The target was an HTH arsR-type domain-containing protein from bacteria.

Target sequence: MQTPSTVSNLIAAGFHALSDPLRINILELLRQQELCVCDLCDALSVSQSKLSFHLKTLKDARLVNSRQEGRWIYYGLNIPQFSVLEQYLADYRQHSLISPVRSCCD

Starting antibody Fv, numbered sequentially along each chain: VH: EVQLVQSGAEVKKPGASVKVSCKASGYTLTRHSMHWVRQAPGQGLEWIGGISHNNFSTKYRRKFQGRVTMTADTSTSTVYMELSSLRSEDTAVYYCTRFGIIKSKDNGHYWGQGTLVTVSS VL: DVQVTQSPSSLSASVGDRVTITCRSSQSVQLVPNLDLLSWYLHKPGKAPQLLIYGASNRASGVPDRFSGSGSGTDFTLTISSLQPEDFATYYCLQNKELPFTFGQGTKVEIK

Structure prediction before any mutation:
């Protein structure tokens, strides 16, 4: 039985997915174009089984999408989810009191 | 096989607009970003802008911002570039192109045949 | 923006000569380890640009062995080991790591 991720769980999954150098490299490759598993394996010099594990982690965090085209499965970035994570961090920055305080006194 | 076939040559007067088409076959537009490059007579290659594969958002070189619009029609597998307020220095051969990043049959670099746009009074 | 500076702007060489063309980017074009997004193109009048080298050092399909690319990070070289009459053309490097994508200004290679 699967339960839907809450917003907190999805945020945590996102940052967990981003915390691995190989997953960062996968995302960098996908910034340029959609790529199939074999293309990613070749570019990163990793096995399909290892890559599939990392792609699942990224997909569960909704950082990537997959789609079938013919016999091939292509992965691409899910841009809206990156905006969600960006906004989460920005909310912390926006609560900071970094603005200059001006005084009328000398 | 991947092919990029562009619309034919155009002659325009200064101040007009031109819309060049690029029909893609052999792949799905949502898999690879499409870019436009031009070469004016006696000049080098110049990137104009591109349209993203995943959400069709656009990015343009600053000098073209406000004059260029790129769009995609997935039903016809066609990308368009429209350049407005044409000037004589916009006379060039315009190419659509798809850049690849890694070794693969489907990730190669492909170029349209080019479209000559001539701007003259 | 990433500036790409190509050198020389032109050269003359004889058939059989070794030719080198350099390309320098203002910042690293490495996307991931062992993949630099720097390509080399050959361009002849009336034809679309032809890819010679992608990923800094990978020869494109059908490109003769006399063409090779090297370098990483910011400094790259295209080498033609034995120039042939059909190699008369203008050569461009391209960085396609960061938008806006940028070409070098080109190197015109004259034979004879």
């Amino acid at each position: 039985m699967q339960t839907p991720s809450t917003v907190s769980n999805l945020i945590a999954a996102g940052f967990h997915a981003l915390s691995d150098p190989l997953r960062i490299n996968i995302l960098e490759l996908l910034r340029q174009q959609e790529l199939c598993v074999c293309d990613l394996c070749d570019a990163l010099s990793v096995s399909q089984s290892k890559l599939s594990f990392h792609l699942k982690t990224l997909k569960d965090a909704r950082l990537v999408n997959s789609r079938q085209e013919g016999r091939w499965i292509y992965y691409g970035l899910n841009i809206p989810q990156f905006s969600v994570l960006e906004q989460y961090l920005a909310d912390y920055r926006q609560h900071s009191l970094i603005s200059p305080v001006r005084s009328c006194c000398d | 096989e991947v092919q990029l076939v562009q619309s034919g040559a155009e002659v325009k007067k200064p101040g007009a607009s031109v819309k060049v088409s690029c029909k893609a076959s052999g792949y799905t537009l949502t898999r690879h970003s499409m870019h436009w490059v031009r070469q004016a007579p006696g000049q080098g290659l110049e990137w104009i802008g591109g349209i993203s594969h995943n959400n069709f958002s656009t990015k343009y070189r600053r000098k073209f911002q406000g004059r260029v619009t790129m769009t995609a029609d997935t039903s016809t597998s066609t990308v368009y570039m429209e350049l407005s307020s044409l000037r004589s220095e916009d006379t060039a051969v315009y190419y659509c192109t798809r850049f690849g990043i890694i070794k693969s049959k489907d990730n190669g670099h492909y170029w349209g045949q080019g479209t000559l746009v001539t701007v003259s009074s | 923006d990433v500036q790409v500076t190509q050198s020389p702007s032109s050269l003359s060489a004889s058939v059989g000569d070794r030719v080198t063309i350099t390309c320098r980017s203002s910042q690293s074009v490495q996307l991931v380890p062992n993949l630099d997004l720097l390509s080399w193109y050959l361009h002849k009048p009336g034809k679309a640009p032809q890819l010679l080298i992608y990923g800094a050092s990978n020869r494109a399909s059908g490109v003769p062995d006399r063409f090779s690319g090297s370098g990483s990070g910011t400094d790259f070289t295209l080498t033609i080991s034995s120039l042939q009459p059909e190699d008369f053309a203008t050569y461009y490097c391209l960085q396609n790591k960061e938008l806006p994508f940028t070409f070098g200004q080109g190197t015109k290679v004259e034979i004879k």

All structures and effects on binding were computed, not measured.

In the first trial, binding was evaluated for heavy-chain Arg31Tyr + Ile102Lys, which was predicted to hurt it. Position 31 kept its backbone hydrogen bond with target Glu34, but its other contacts moved from target Tyr74 to Arg67. Lys102 traded packing against target Leu35, Asp39 and Ala43 for salt bridges with Asp39 and Asp42. The new charge pairs may not have repaid the lost packing and nearby hydrogen bonds. The starting antibody remained the working design.

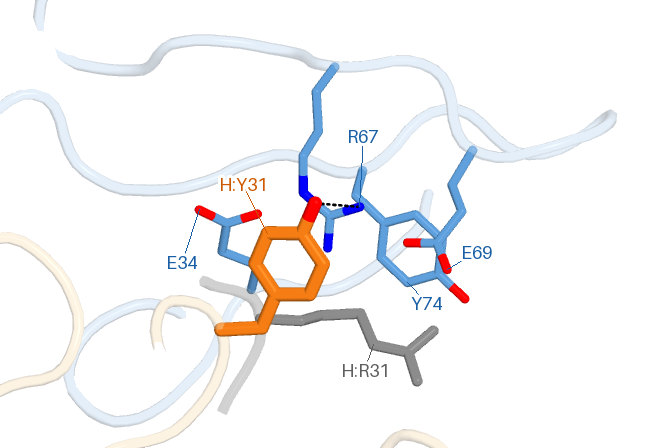
Heavy-chain Arg31Tyr, with the old side chain in gray, the new one in orange, and target Glu34, Arg67, Glu69 and Tyr74 in blue. Here and below, any dashes link polar atoms that lie close in one sampled model; the text goes by what most predictions agree on, which may be fewer bonds.

Once heavy-chain His53Gln + Asn55Trp was in the sequence, predicted affinity was about unchanged. Gln53 gave up the histidine's packing against target Gln33, and the bulky Trp55 only grazed target Leu30, Arg31 and Leu77. Heavy-chain Asn107 also lost hydrogen bonds to target Gln33 and Asp39. The contacts did not explain why these losses were tolerated, and the pair was not kept.

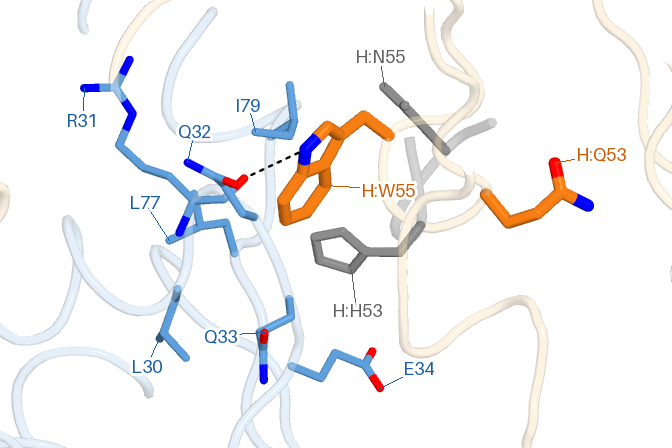
Heavy-chain His53Gln + Asn55Trp near target Leu30, Arg31, Gln33, Leu77 and Ile79.

Heavy-chain Asp106Tyr + light-chain Glu98Tyr gave no clear change in modelled binding. Position 106 exchanged a hydrogen bond to target Tyr74 for packing against target Trp72, plausibly an even trade. Position 98 made no lasting contact with either side chain. The working design stayed as it was.

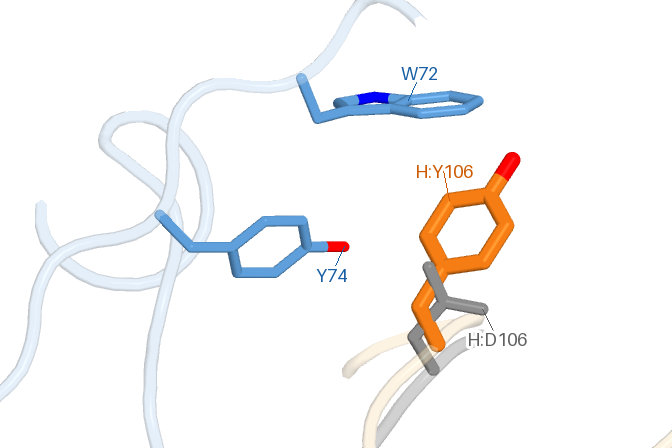
Heavy-chain Asp106Tyr beside target Trp72 and Tyr74.

Binding was next evaluated for heavy-chain His53Leu + light-chain Leu35Asp, which was predicted to hurt it severely. His53 had rested against target Gln33, and light-chain Leu35 had brushed target Leu29. The variant could not be placed reliably on the target, so its contacts were unknown. A carboxylate beside a nonpolar target residue may have been costly, but the two changes were not separated.

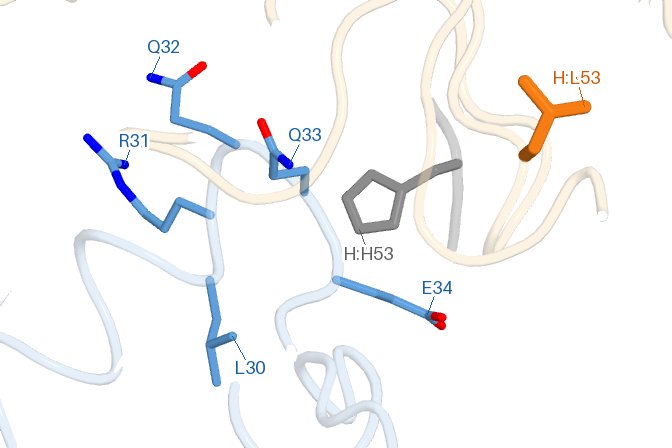
Heavy-chain His53Leu, overlaid on the earlier design's pose, with target Leu30 through Glu34.

With heavy-chain Arg31Asn + His53Thr in place, computed affinity was lower. Asn31 packed against target Glu34 and Arg67 and hydrogen-bonded to Glu69, but lacked the arginine's backbone bond with Glu34 and its hold on Tyr74. Target Gln33 lost both its packing with position 53 and its hydrogen bond with heavy-chain His32. The shorter side chains probably loosened the grip on this target loop.

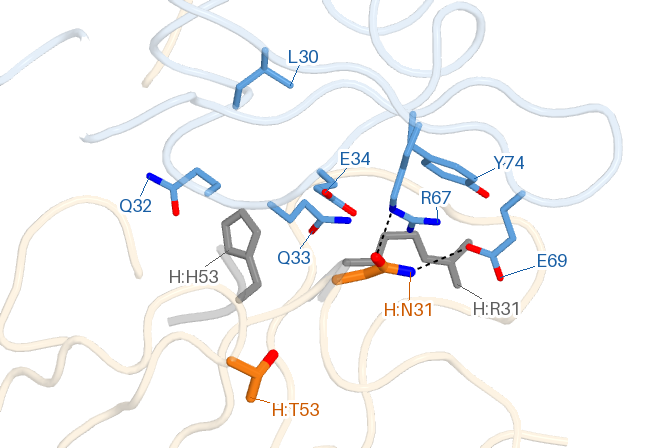
Heavy-chain Arg31Asn + His53Thr with target Gln33, Glu34, Arg67, Glu69 and Tyr74.

Heavy-chain Thr30Ser + His109Asp gave a better predicted binder and became the working design. Position 30 barely reached the target before or after, and position 109 had no stable contact, so the effect was probably indirect. In the third heavy-chain loop, Ser104 gained a hydrogen bond to target Gln33 and packing against Asp39, while Lys105 gained packing against target Cys36. Heavy-chain Arg31 lost its hydrogen bond to target Tyr74, and heavy-chain Ile101 and Ile102 lost some packing. Neither change could be credited alone.

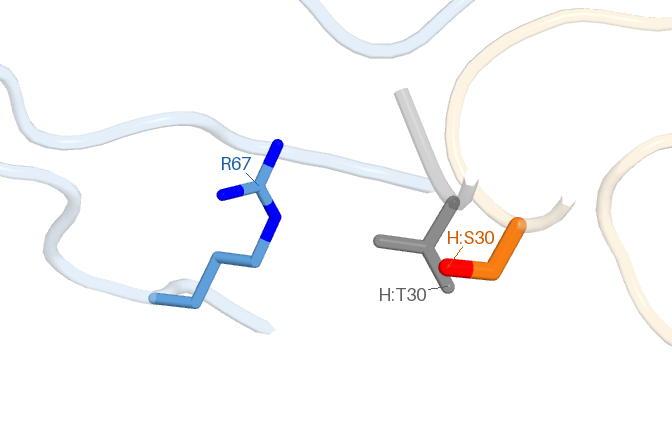
Heavy-chain Thr30Ser near target Arg67.

On this new background, binding was evaluated for heavy-chain Asn54Glu + light-chain Leu35Tyr, which weakened it in the prediction. Glu54 lay against target Ile79, as the asparagine had, and Tyr35 replaced a glancing contact with target Leu29 by packing against Ala43. A charge beside the nonpolar Ile79 may have been unfavorable, although the contacts showed no clear cause.

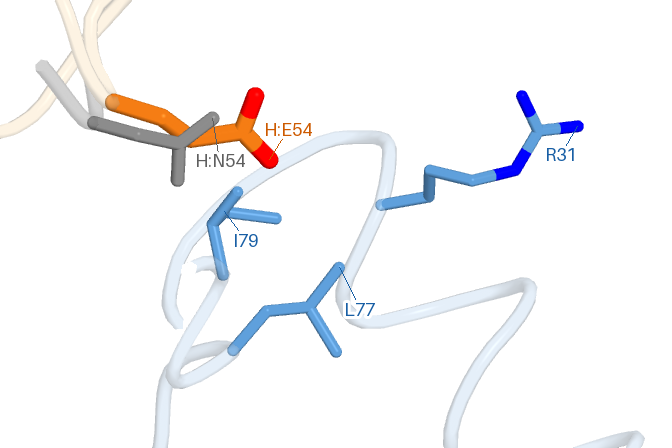
Heavy-chain Asn54Glu with target Arg31, Leu77 and Ile79.

Once light-chain Leu31Trp + Lys97Thr was introduced, expected affinity fell. Leu31 had packed against target Glu28 and Leu29. The tryptophan stayed on Glu28 and hydrogen-bonded to its backbone, but left Leu29 for target Arg31. Thr97 lost the lysine's faint contact with target Gln32. The smaller leucine may have fitted the nonpolar part of this helix better.

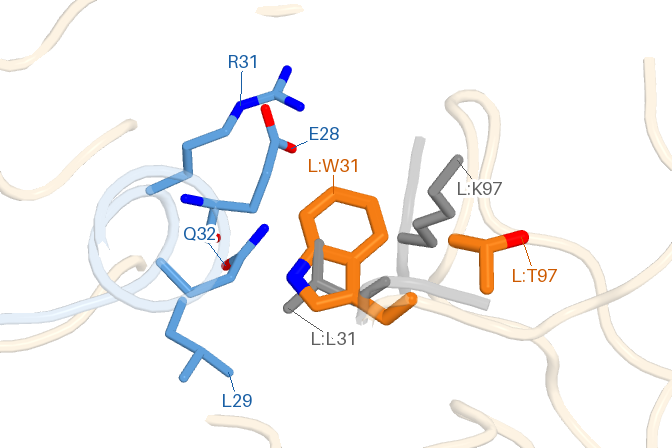
Light-chain Leu31Trp + Lys97Thr beside target Glu28, Leu29, Arg31 and Gln32.

Light-chain Val32Leu + Pro33Gly made a worse predicted binder. Val32 had sat against target Asn25, Leu29 and Leu44, whereas Leu32 shifted to target Pro21 and Ile24, with a backbone hydrogen bond to Asn25. Position 33 remained at the fringe of Asn25. The longer side chain, or the flexibility of glycine in place of proline, may have drawn the loop off the two target leucines.

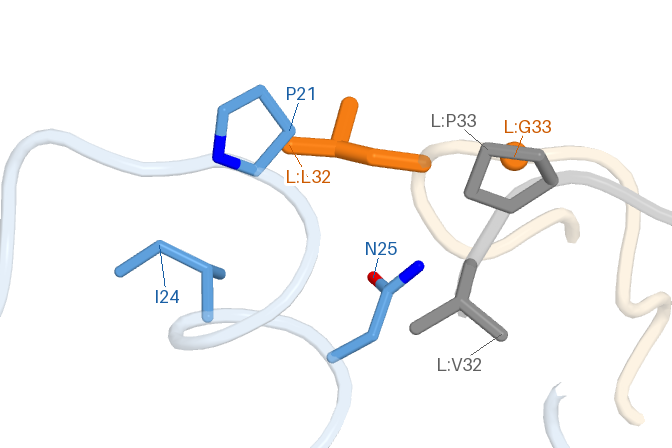
Light-chain Val32Leu + Pro33Gly with target Pro21, Ile24 and Asn25, the old binder overlaid on the new pose.

Binding was evaluated for heavy-chain Ile102Glu + Lys103Glu, which was computed to impair it greatly. In the working design, Ile102 packed against target Leu29 and Gln32, and Lys103 lay just within reach of target Asp39. No dependable bound arrangement emerged for the variant. Lost nonpolar packing and repulsion between the new glutamates and target Asp39 and Asp42 were plausible causes.

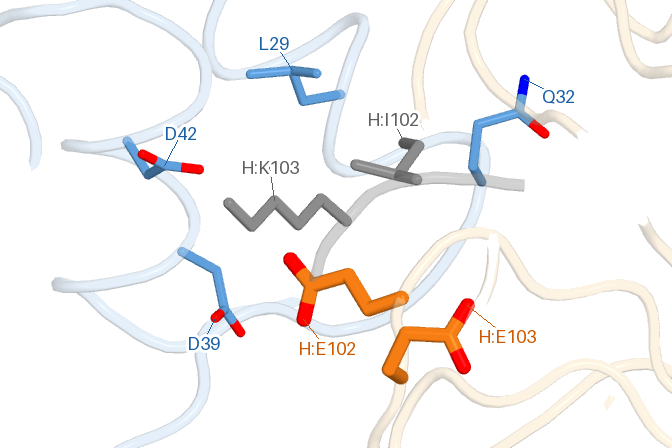
Heavy-chain Ile102Glu + Lys103Glu, overlaid on the earlier design's pose, with target Leu29, Gln32, Asp39 and Asp42.

With light-chain Val32Thr + Lys97Asp in the sequence, modelled affinity was lower. Thr32 retained contact with target Asn25 but not with Leu29 or Leu44, and Asp97 lost the marginal contact with target Gln32. Threonine resembles valine in shape but carries a hydroxyl, which suggested that this site preferred a nonpolar group. The charge reversal at position 97 could also have contributed.

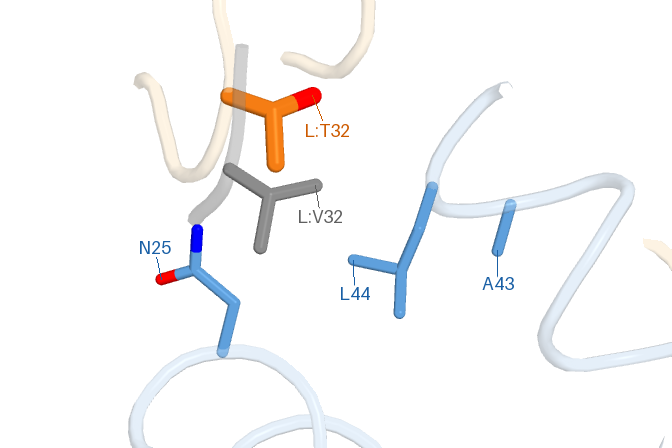
Light-chain Val32Thr with target Asn25, Ala43 and Leu44, the old binder overlaid on the new pose.

Heavy-chain Ile102Pro + Lys105Pro yielded a far worse predicted binder. Ile102 had contacted target Leu29 and Gln32, while Lys105 had packed against target Cys36, Cys38 and Trp72 and made a backbone hydrogen bond to Asp39. The variant's position on the target was too uncertain to assign contacts. Proline restricts the backbone and lacks an amide hydrogen, so two of them may have distorted the loop.

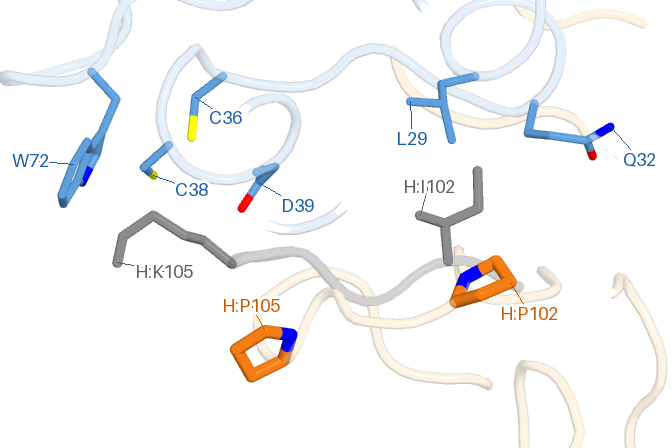
Heavy-chain Ile102Pro + Lys105Pro, overlaid on the earlier design's pose, with target Leu29, Gln32, Cys36, Cys38, Asp39 and Trp72.

Binding was then evaluated for heavy-chain Ser33Asp + light-chain Val32Ile, which was predicted to help it. Ser33 had made no persistent contact, but Asp33 packed against target Gln32 and formed a backbone-to-backbone hydrogen bond with it. Ile32 kept target Asn25 and Leu29 and exchanged Leu44 for Glu28, while preserving valine's nonpolar, beta-branched character. Light-chain Asn96 also regained a backbone hydrogen bond to target Gln32. Closer engagement of that glutamine may have explained the gain, though neither change was tested alone. Both entered the working design.

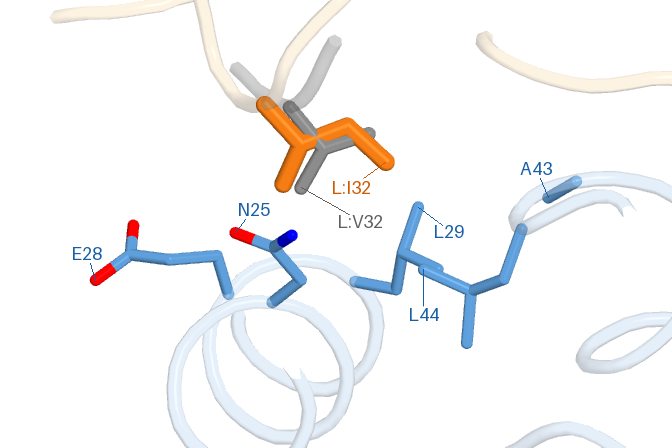
Light-chain Val32Ile among target Asn25, Glu28, Leu29, Ala43 and Leu44.

Once heavy-chain Asp33Ile + Lys105Arg was added, predicted affinity dropped. Ile33 lost the backbone bond with target Gln32 and only skimmed it. Arg105 packed against target Cys36, Cys38 and Trp72 and made a backbone hydrogen bond to Asp39, whereas Lys105 had no stable contact in this working design. That gain apparently did not offset the losses, which included heavy-chain His53 packing against target Gln32 and Gln33 and the backbone bond between heavy-chain Arg31 and target Glu34.

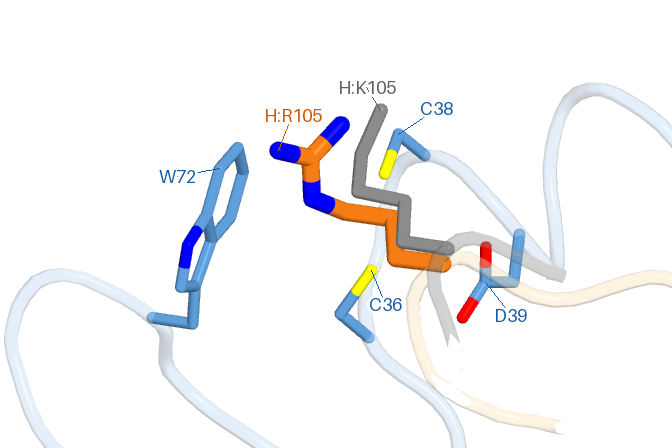
Heavy-chain Lys105Arg with target Cys36, Cys38, Asp39 and Trp72.

Heavy-chain Asp33Ile + Asn55His produced a worse binder in the calculations. His55 settled against target Ile79, which the asparagine had scarcely reached, but Ile33 again lacked the backbone bond with target Gln32. Heavy-chain His53 again left both target glutamines, and heavy-chain His32 lost its hydrogen bond to target Gln33. The recurring losses pointed toward Asp33Ile without isolating it.

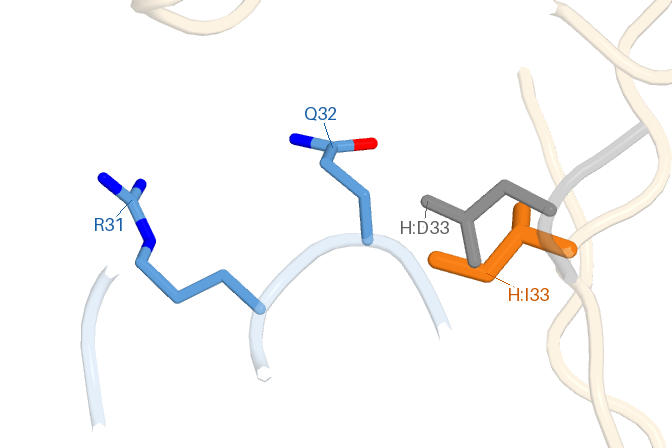
Heavy-chain Asp33Ile beside target Arg31 and Gln32.

Binding was evaluated for heavy-chain Asn55His + Lys105Arg, which was predicted to hurt it even with Asp33 retained. His55 again gained packing against target Ile79, and Arg105 again engaged target Cys36, Cys38, Asp39 and Trp72. However, heavy-chain Arg31 lost its backbone bond with target Glu34 and its packing against Tyr74, and heavy-chain His32 lost its bond to target Gln33. The added peripheral contacts seemed to come at the expense of central ones.

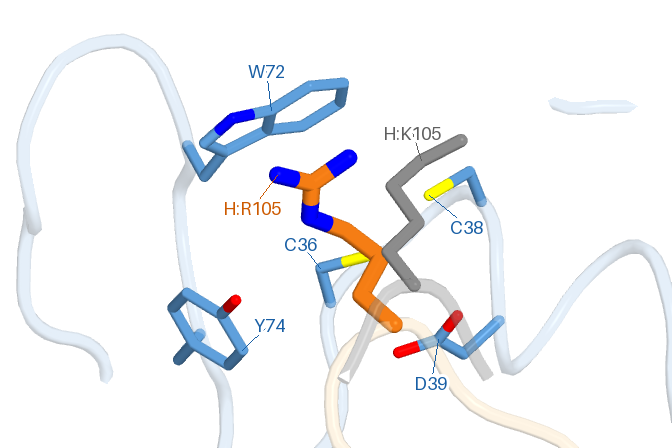
Heavy-chain Lys105Arg with target Cys36, Cys38, Asp39, Trp72 and Tyr74.

The best design overall carried heavy-chain Thr30Ser + Ser33Asp + His109Asp and light-chain Val32Ile. It was predicted to bind far better than the starting antibody, with moderate confidence in the modelled interface.

Final sequence: VH: EVQLVQSGAEVKKPGASVKVSCKASGYTLSRHDMHWVRQAPGQGLEWIGGISHNNFSTKYRRKFQGRVTMTADTSTSTVYMELSSLRSEDTAVYYCTRFGIIKSKDNGDYWGQGTLVTVSS VL: DVQVTQSPSSLSASVGDRVTITCRSSQSVQLIPNLDLLSWYLHKPGKAPQLLIYGASNRASGVPDRFSGSGSGTDFTLTISSLQPEDFATYYCLQNKELPFTFGQGTKVEIK

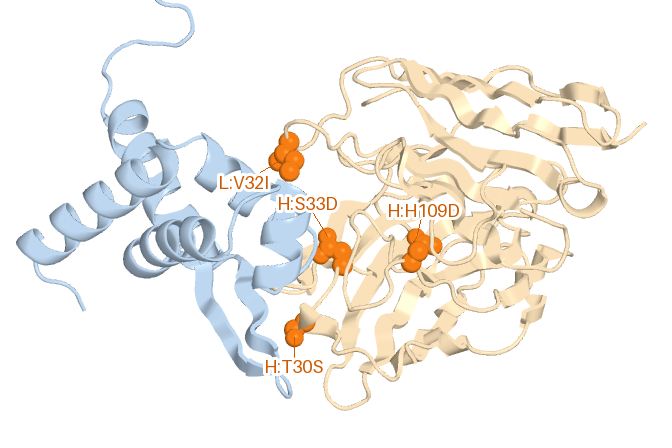
The final complex, with the target in pale blue, the binder in pale orange and the side chains that differ from the start as orange spheres.

Overall, the predictions favored a binder that held the target's Gln32–Glu34 loop through backbone hydrogen bonds and close packing. Heavy-chain Arg31, His32, Asp33, His53 and Ile101 supplied these, together with light-chain Asn96. The long, positive side chain of heavy-chain Arg31 also reached target Glu69 and Tyr74. Around this center, aliphatic side chains were preferred: light-chain Leu31 and Ile32 on the target helix bearing Asn25, Glu28 and Leu29, and heavy-chain Ile102 on target Leu35. Small polar residues completed the interface, with heavy-chain Ser104 and Asp106 hydrogen-bonding to target Asp39 and Tyr74, respectively, and heavy-chain Asn54 lying against target Ile79. Heavy-chain Ser30 and Asp109 were favored as a pair despite making little direct contact.

Because every trial combined two changes, what to avoid remained an inference. The predictions went most strongly against paired glutamates or prolines in the third heavy-chain loop, and against heavy-chain His53Leu + light-chain Leu35Asp. They also disfavored variants that replaced heavy-chain Arg31, Asp33 or Ile102, moved light-chain position 31 or 32 off target Leu29, or gained outlying contacts while giving up backbone bonds to target Gln32 or Glu34.